The surface this binder covers on its target, a DinB-like domain-containing protein, runs from a hydrophobic helical patch to a histidine-rich site bordered by loops. The binder is a 64-residue helical minibinder, and its second helix, third helix and C-terminal tail make the starting contacts. Both the structures and the verdicts on binding are computed rather than measured.

Target sequence: MPVYPNLFEAAEVDAAVQRLAALTPKTVPAWGSMSVATMLAHVNVAYEMVYDDKHPRPNALMRFVLKRIVKQKVVGPDPYPHNTPTAPVFRIKDTRDFHTERERLVAYLRRVQHDGQRAFEGRESLSFGPLTAAEWNGLFSKHLDHHLRQFGV

Starting binder: MEEVLREFLEDLRASAGDPTIRRALEAVYAIFLARRAAGAPDEELEELLRAGMYWGRLYAAFSQ

Structure prediction before any mutation:
Amino acid sequence: MPVYPNLFEAAEVDAAVQRLAALTPKTVPAWGSMSVATMLAHVNVAYEMVYDDKHPRPNALMRFVLKRIVKQKVVGPDPYPHNTPTAPVFRIKDTRDFHTERERLVAYLRRVQHDGQRAFEGRESLSFGPLTAAEWNGLFSKHLDHHLRQFGV
Amino acid sequence: MEEVLREFLEDLRASAGDPTIRRALEAVYAIFLARRAAGAPDEELEELLRAGMYWGRLYAAFSQ
């Protein structure tokens, strides 16, 4: 069973930050076609959905679907698959700066840890309604670990 | 309406390779049909289809 870091623990955030520090603007992915800068911007979206009001809120019917069908694939222990679907893909299309996006992600990780489990327990998520702190960690940590592994760190 | 529905059905067809995305889009489509049969206005129906496409595409991007 995969074990993901607990991003509410300072030592585990420090370890995640060290993994990020091993990336360079030239690091290539083990799968997929994203540049490392695009991947970092992509990972940052998860934190933007918590700390930034710019993402659309799904209506009640869509939240029902997301909660019933998608939630456990996102917050649960099973890793994301590596396969790219043939579906149209909503991608980050603009050029992103590697150093800026890495600094943003480090700042988000520090903020999540500083805010702590208590701030996240029962906190409303954009997609799935209230989540436990453990579910929040699953959402953040599994996604982060997936993309760090994608880039060999 | 017809353009939004066509675009949604393209996303659904293309999601065959990801069971989570496909099941989510199929559920949205089933709800769409039920709401349309109940006489829901076109604006509500389009909002539902666009939300499904947005979240399906976002999840697909996350799992790259």

Round 1 pairs p.Arg35Phe with p.Gln64Phe. Binder Arg35, in helix 2, has no steady partner, while the terminal Gln64 hydrogen-bonds through its backbone to target Trp31 and Gln150. The predicted classification is affinity-neutral, so the starting design remains the running best. Phe35 reaches target Leu61 and Phe64 lies against Met34 and Thr86. Other contacts shift, including loss of the bond from binder Tyr54 to target His55, so gains and losses may cancel.

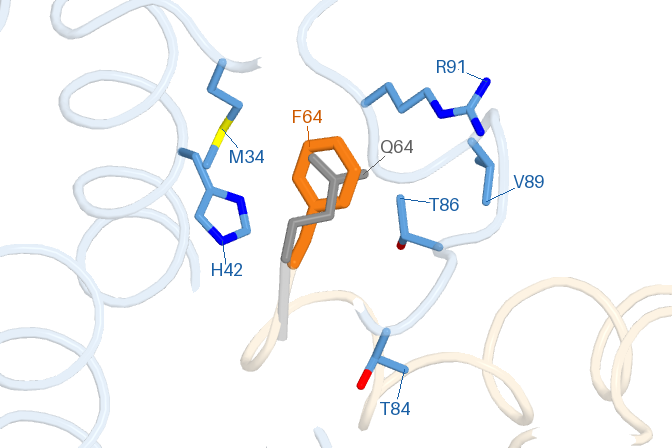
The p.Gln64Phe swap near target Met34 and Thr86, with the old side chain gray, the new one orange and target residues blue. These views use one predicted model apiece and draw its polar contacts as dashes; the discussion ignores those that don't recur across predictions.

Round 2 makes two swaps in helix 3, p.Ala51Trp and p.Tyr54Leu. Ala51 sits against target Met62, and Tyr54 bonds to His55 while resting on Pro56. Against the running best, the pair is predicted to make a poorer binder. The variant cannot be placed reliably. Crowding from tryptophan and loss of the tyrosine contacts are both plausible causes.

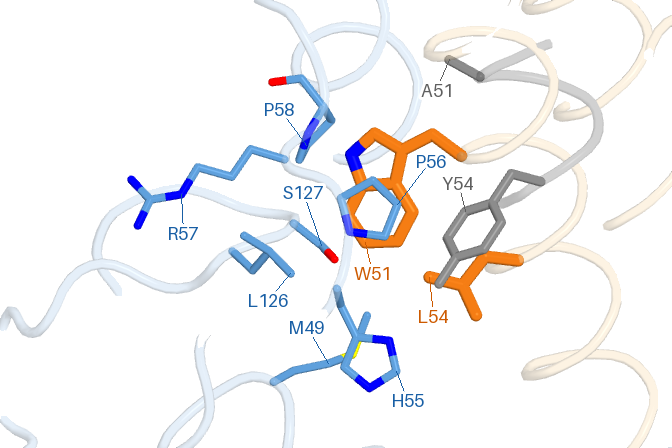
The p.Ala51Trp and p.Tyr54Leu swaps, with target Met49, His55, Pro56 and Pro58.

Round 3 combines p.Asp11Arg, at a helix 1 position with no regular target contact, and p.Tyr54Val, again beside target His55 and Pro56. In the model, this appears to impair binding. No dependable binding geometry emerges. Losing tyrosine is the common thread with round 2, though neither round tests that alone.

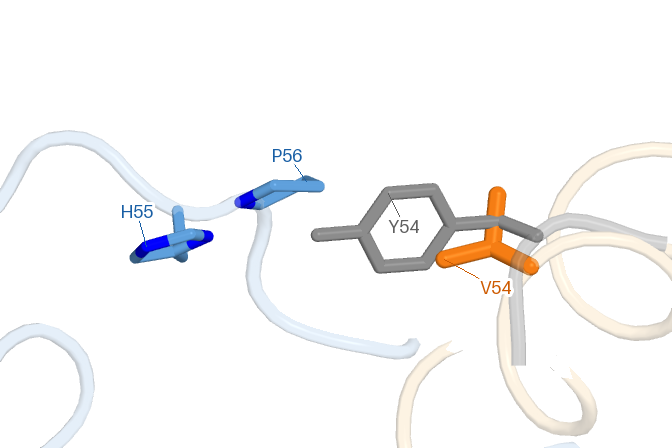
The p.Tyr54Val swap laid onto the earlier design's pose, beside target His55 and Pro56.

Round 4 tries p.Arg57Ile in helix 3, where the arginine leans on target Phe90. The mutant is computed to be affinity-reducing, and its placement is uncertain. Arginine can lay its long chain and flat charged end against an aromatic ring, which a short, branched isoleucine probably cannot imitate.

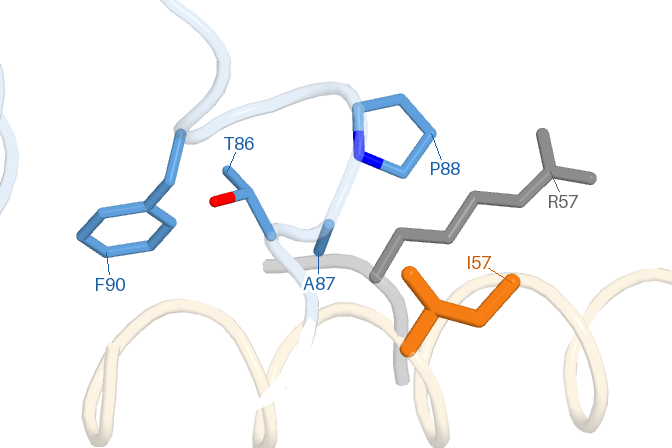
The p.Arg57Ile swap near target Thr86, Ala87, Pro88 and Phe90.

Round 5 is p.Ala24Lys. This helix 2 alanine only grazes target Val65, Ile69 and Val70. Compared with the running best, weaker binding is predicted. There is no trustworthy structure to inspect, but a long, charged side chain is likely a poor fit among those hydrophobic neighbours.

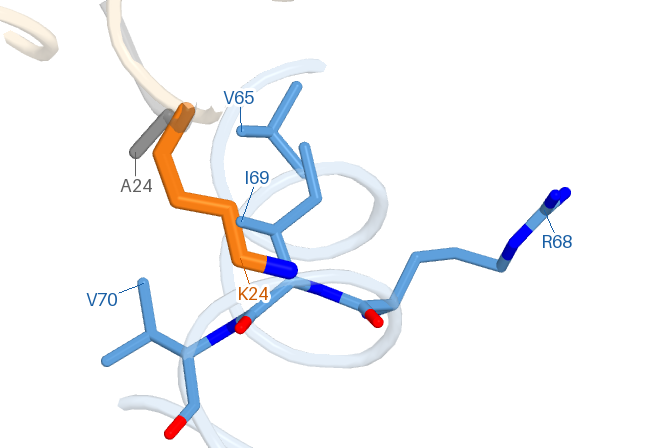
The p.Ala24Lys swap overlaid on the earlier pose, with target Val65, Arg68, Ile69 and Val70.

Round 6 tests p.Ala24Arg on the same alanine, facing the same target patch. This appears to impair modelled binding, again without a clear docking arrangement. Lysine and arginine together suggest little tolerance for long cations here, although they cannot separate size from charge.

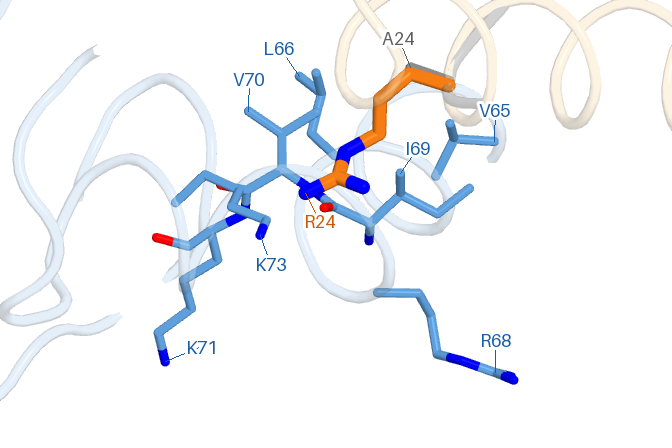
The p.Ala24Arg swap overlaid on the earlier pose, near target Val65, Ile69, Val70 and Lys73.

Round 7 brings p.Gln64Tyr to the tail residue whose backbone bonds to target Trp31 and Gln150. It is classed as affinity-neutral in the prediction, and the starting design stays. Tyr64 hydrogen-bonds to target Ser33 and covers Met34 and Thr86. As with phenylalanine, the ring seems to trade one set of contacts for another of similar worth.

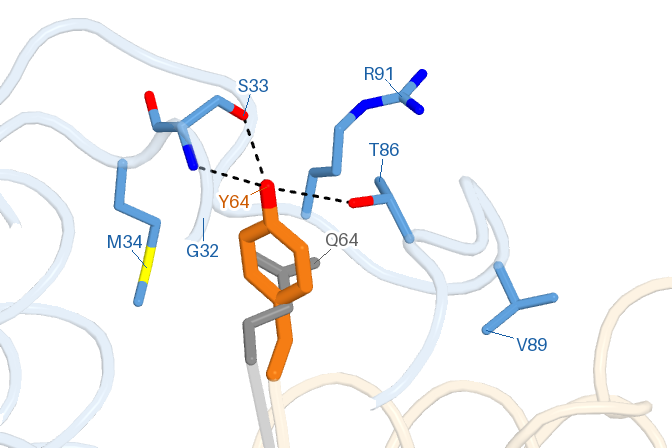
The p.Gln64Tyr swap beside target Ser33, Met34 and Thr86.

Round 8 joins p.Tyr54Arg to p.Phe62Trp. Tyr54 touches target His55 and Pro56. Phe62, at the end of helix 3, sits against target His42, Val45 and His143, with its backbone bonded to His42, His143 and His147. Against the running best, the pair is predicted to give a far better binder, and both swaps carry forward.

Arg54 keeps the contact with target Pro56 but loses the His55 bond. Trp62 nestles among target Ala46, Tyr80, Leu139 and His143, retains the backbone bonds to His143 and His147, and adds a hydrogen bond to Tyr80. Elsewhere, binder Ala14 and Ser15 meet target Phe90, while binder Thr20 leaves Val70 and Lys73. The larger indole, with its hydrogen-bond donor, is an attractive explanation, but this round cannot divide the credit.

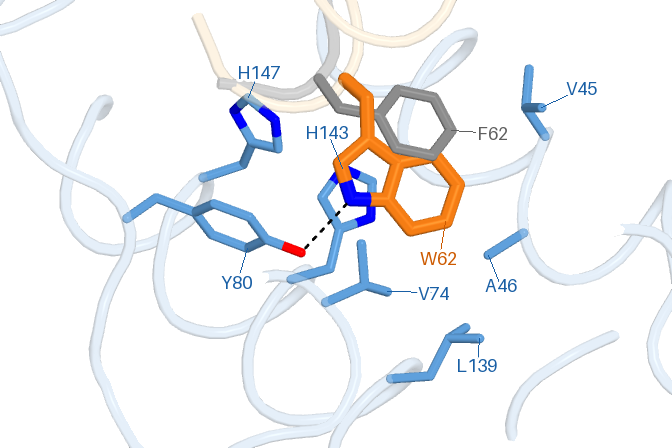
The p.Phe62Trp swap among target Ala46, Tyr80, Leu139, His143 and His147.

Round 9 applies p.Arg57Phe to the arginine lying on target Phe90. Computationally, it appears to impair binding severely, and no convincing complex is found. With both isoleucine and phenylalanine faring worse, hydrophobicity seems no substitute for arginine's reach, flexibility or charge.

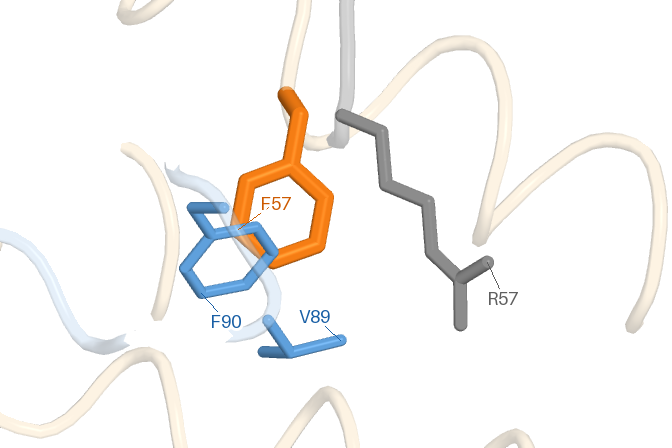
The p.Arg57Phe swap laid onto the earlier pose, next to target Val89 and Phe90.

Round 10 makes p.Leu58Phe in helix 3, where leucine touches target Met49. The predicted classification is affinity-enhancing, and Phe58 joins the running best. The ring now meets target Val45. Its broader face probably fills the hydrophobic space by Val45 and Met49 more fully than leucine does.

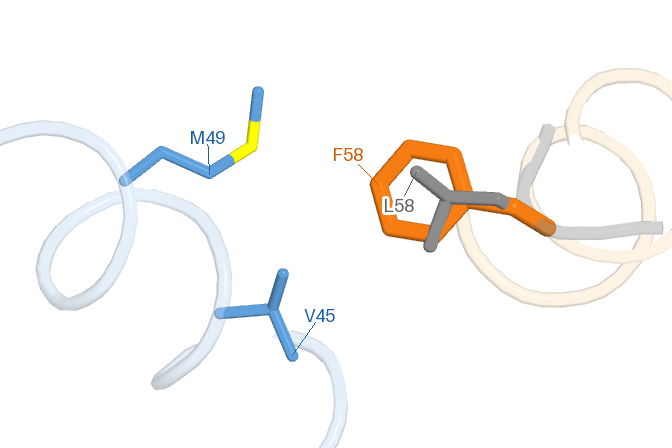
The p.Leu58Phe swap with target Val45 and Met49.

Round 11 is p.Asp18Glu, in the loop before helix 2, where aspartate rests against target Thr84. The swap is predicted to leave a poorer binder than the running best. Glu18 touches and hydrogen-bonds to target Asn83, and binder Gln64 picks up Pro85. These contacts do not explain the decline, a reminder that a new hydrogen bond need not be a net gain.

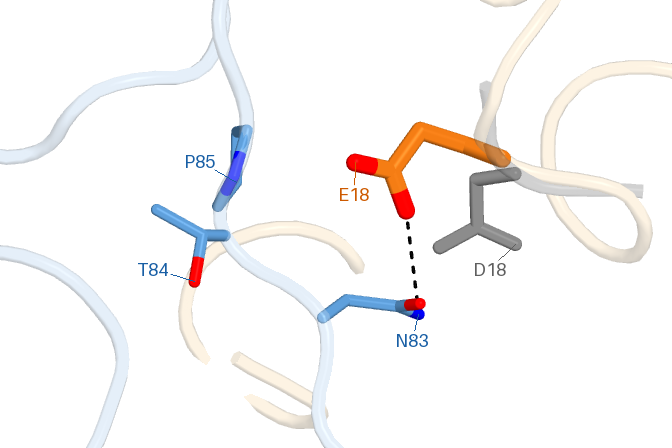
The p.Asp18Glu swap beside target Asn83, Thr84 and Pro85.

Round 12 couples p.Trp62Met with p.Gln64Ile. Trp62 occupies the target site around Tyr80 and His143. In the running best, Gln64 touches target Gly32 and Met34, bonds to the backbone of Ser33 and Met34, and uses its own backbone to hold Trp31. The pair appears to impair predicted binding greatly, leaving no reliable pose. Each swap removes a side chain that was hydrogen-bonding, so either could be responsible.

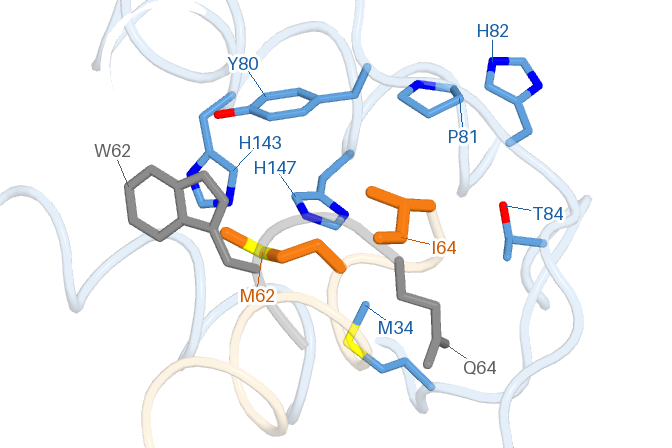
The p.Trp62Met and p.Gln64Ile swaps, with target Met34, Tyr80, His143 and His147.

Round 13 changes only the tail, with p.Gln64Leu replacing the glutamine held along target Trp31 to Met34. This mutant is computed to be strongly affinity-reducing. Leu64 keeps just the Met34 contact, so the lost hydrogen bonds are the likely cost. Nonpolar phenylalanine is tolerated in round 1, but that larger ring also reaches target Thr86 and sits in a different binder background.

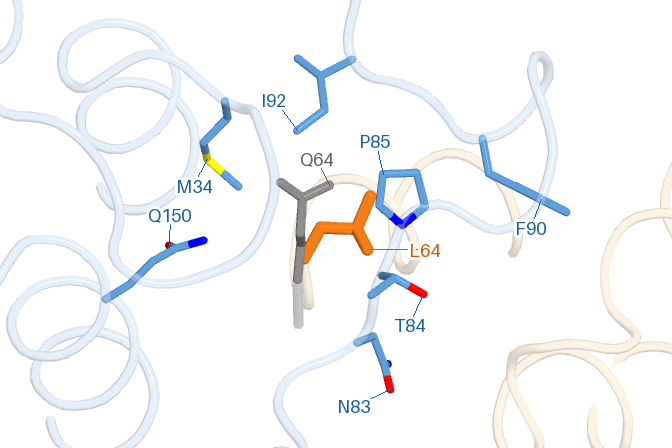
The p.Gln64Leu swap near target Met34, Pro85 and Gln150.

Round 14 tries p.Arg23Tyr in helix 2, where arginine lies along target Ile69. Relative to the running best, a poorer binder is expected. Tyr23 hardly brushes Ile69, suggesting that a rigid ring cannot follow this surface as well as arginine's flexible chain.

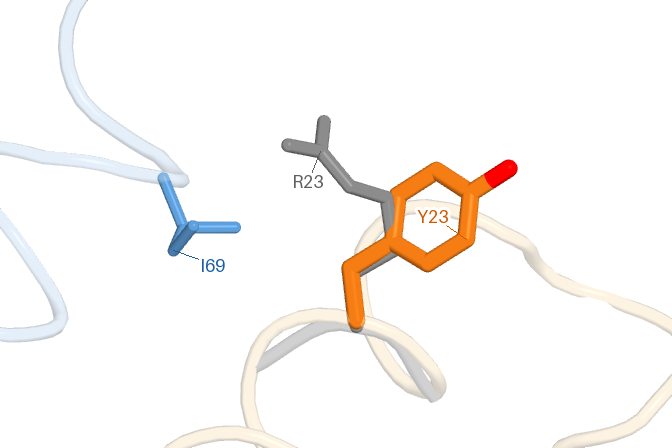
The p.Arg23Tyr swap next to target Ile69.

Round 15 combines p.Leu48Tyr and p.Ser63Pro. Leu48, in helix 3, contacts target Leu61, while Ser63 in the tail touches Tyr80 and bonds through its backbone to His146. The combination appears to weaken modelled binding sharply, and its geometry is unresolved. Proline restricts the backbone and lacks an amide hydrogen, which could upset the tail, but the bulkier tyrosine may also contribute.

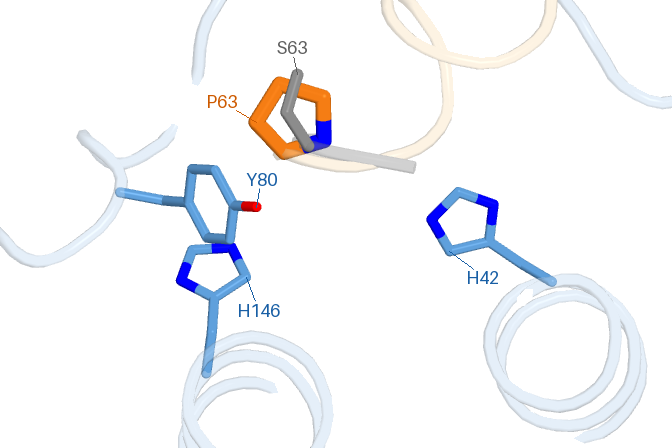
The p.Ser63Pro swap with target His42, Tyr80 and His146.

Round 16 pairs p.Ile31Thr with p.Phe58Leu. Ile31, in helix 2, sits on target Leu61, and Phe58 on Val45. The predicted class is strongly affinity-reducing. Thr31 still reaches target Leu61 and Leu58 returns to Met49, while binder Ile21 replaces Ala14 against target Phe90. Undoing round 10 probably accounts for some of the drop, and a smaller, polar residue against Leu61 may add to it.

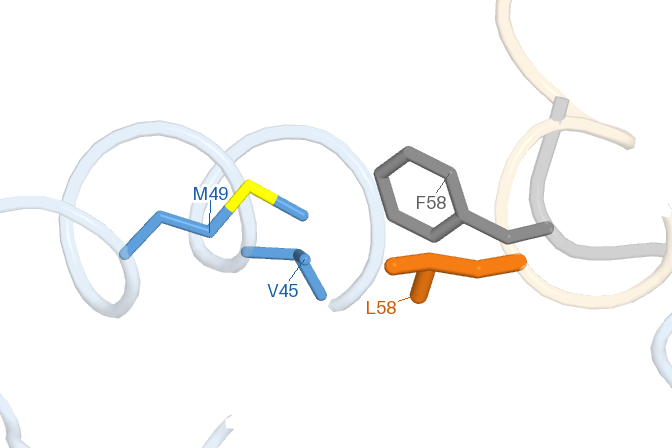
The p.Phe58Leu swap beside target Val45 and Met49.

Round 17 makes p.Glu44Asp and p.Leu48Arg in helix 3. Glu44 skims target Leu61, whereas Leu48 rests against it. Against the running best, the pair is predicted to produce a far poorer binder. Asp44 has no lasting contact, Arg48 still meets Leu61, and binder Ala51 loses target Met62. A charge on this hydrophobic patch is a reasonable suspect, though the swaps are not tested separately.

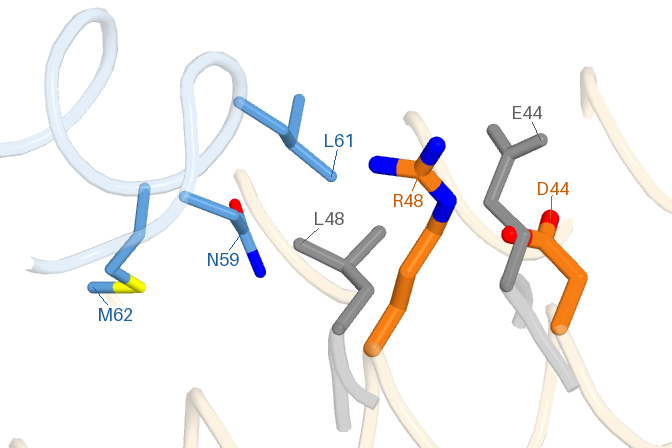
The p.Leu48Arg and p.Glu44Asp swaps near target Asn59, Leu61 and Met62.

Round 18 is p.Ile31Val, at the other binder residue resting on target Leu61. In the calculation, it appears to impair binding. Val31 retains the contact and binder Gln64 gains target Pro85, so no missing partner explains it. Valine is one carbon smaller and may cover Leu61 less snugly, which would also fit the threonine result.

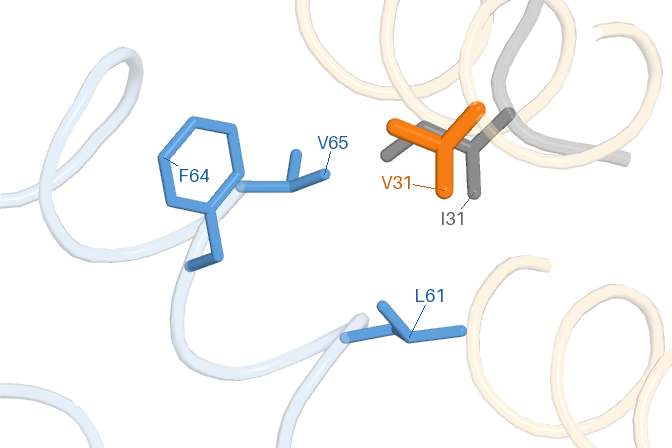
The p.Ile31Val swap with target Leu61, Phe64 and Val65.

Round 19 applies p.Arg54Tyr to a helix 3 arginine that by now has no stable target contact. The computed classification is affinity-enhancing, and the swap is kept. Tyr54 settles on target Pro56, as does neighbouring binder Trp55. Aromatic rings often stack well on proline, which may explain the gain. This also suggests that Trp62 drives the improvement in round 8.

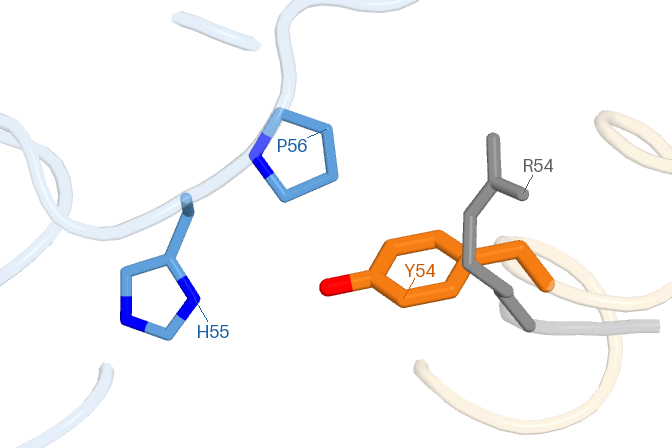
The p.Arg54Tyr swap beside target His55 and Pro56.

The overall best is the round 19 design, which differs from the start only by p.Leu58Phe and p.Phe62Trp. It is predicted to bind far better than the start, with a confidently modelled interface.

Final binder: MEEVLREFLEDLRASAGDPTIRRALEAVYAIFLARRAAGAPDEELEELLRAGMYWGRFYAAWSQ

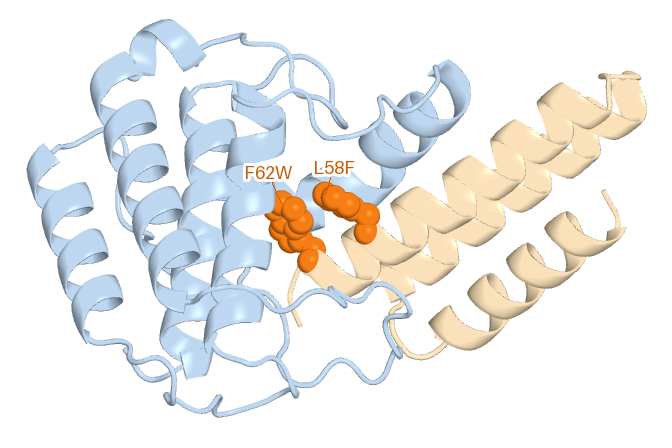
The whole final complex, with the target pale blue, the binder pale orange, and the p.Leu58Phe and p.Phe62Trp side chains as orange spheres.

For this target, the predictions favor an aromatic face on binder helix 3. Trp62 fills the site by target Ala46, Leu139 and His143 and bonds to Tyr80, while its backbone engages the histidines. Phe58 covers target Val45 and Met49, and Tyr54 lies on Pro56. Binder Trp55 and Tyr59, never swapped, extend that face across target Met62, Leu66, Val70 and Phe128.

Around this core, the predictions favor full-sized aliphatic residues at binder Ile31 and Leu48 against target Leu61. Elsewhere on the binder they favor a small Ala24, flexible arginines at 23 and 57, and Asp18, which forms a salt bridge with target Lys73 in the final model. The tail does well with Ser63 and Gln64 making hydrogen bonds, although aromatics at 64 are tolerated in the starting background.

The single swaps argue against long cations at binder position 24, isoleucine or phenylalanine at 57, glutamate at 18, tyrosine at 23, valine at 31 and leucine at 64. With less certainty, the paired swaps caution against tryptophan at 51, aliphatic residues at 54, tyrosine or arginine at 48, methionine at 62 and proline at 63.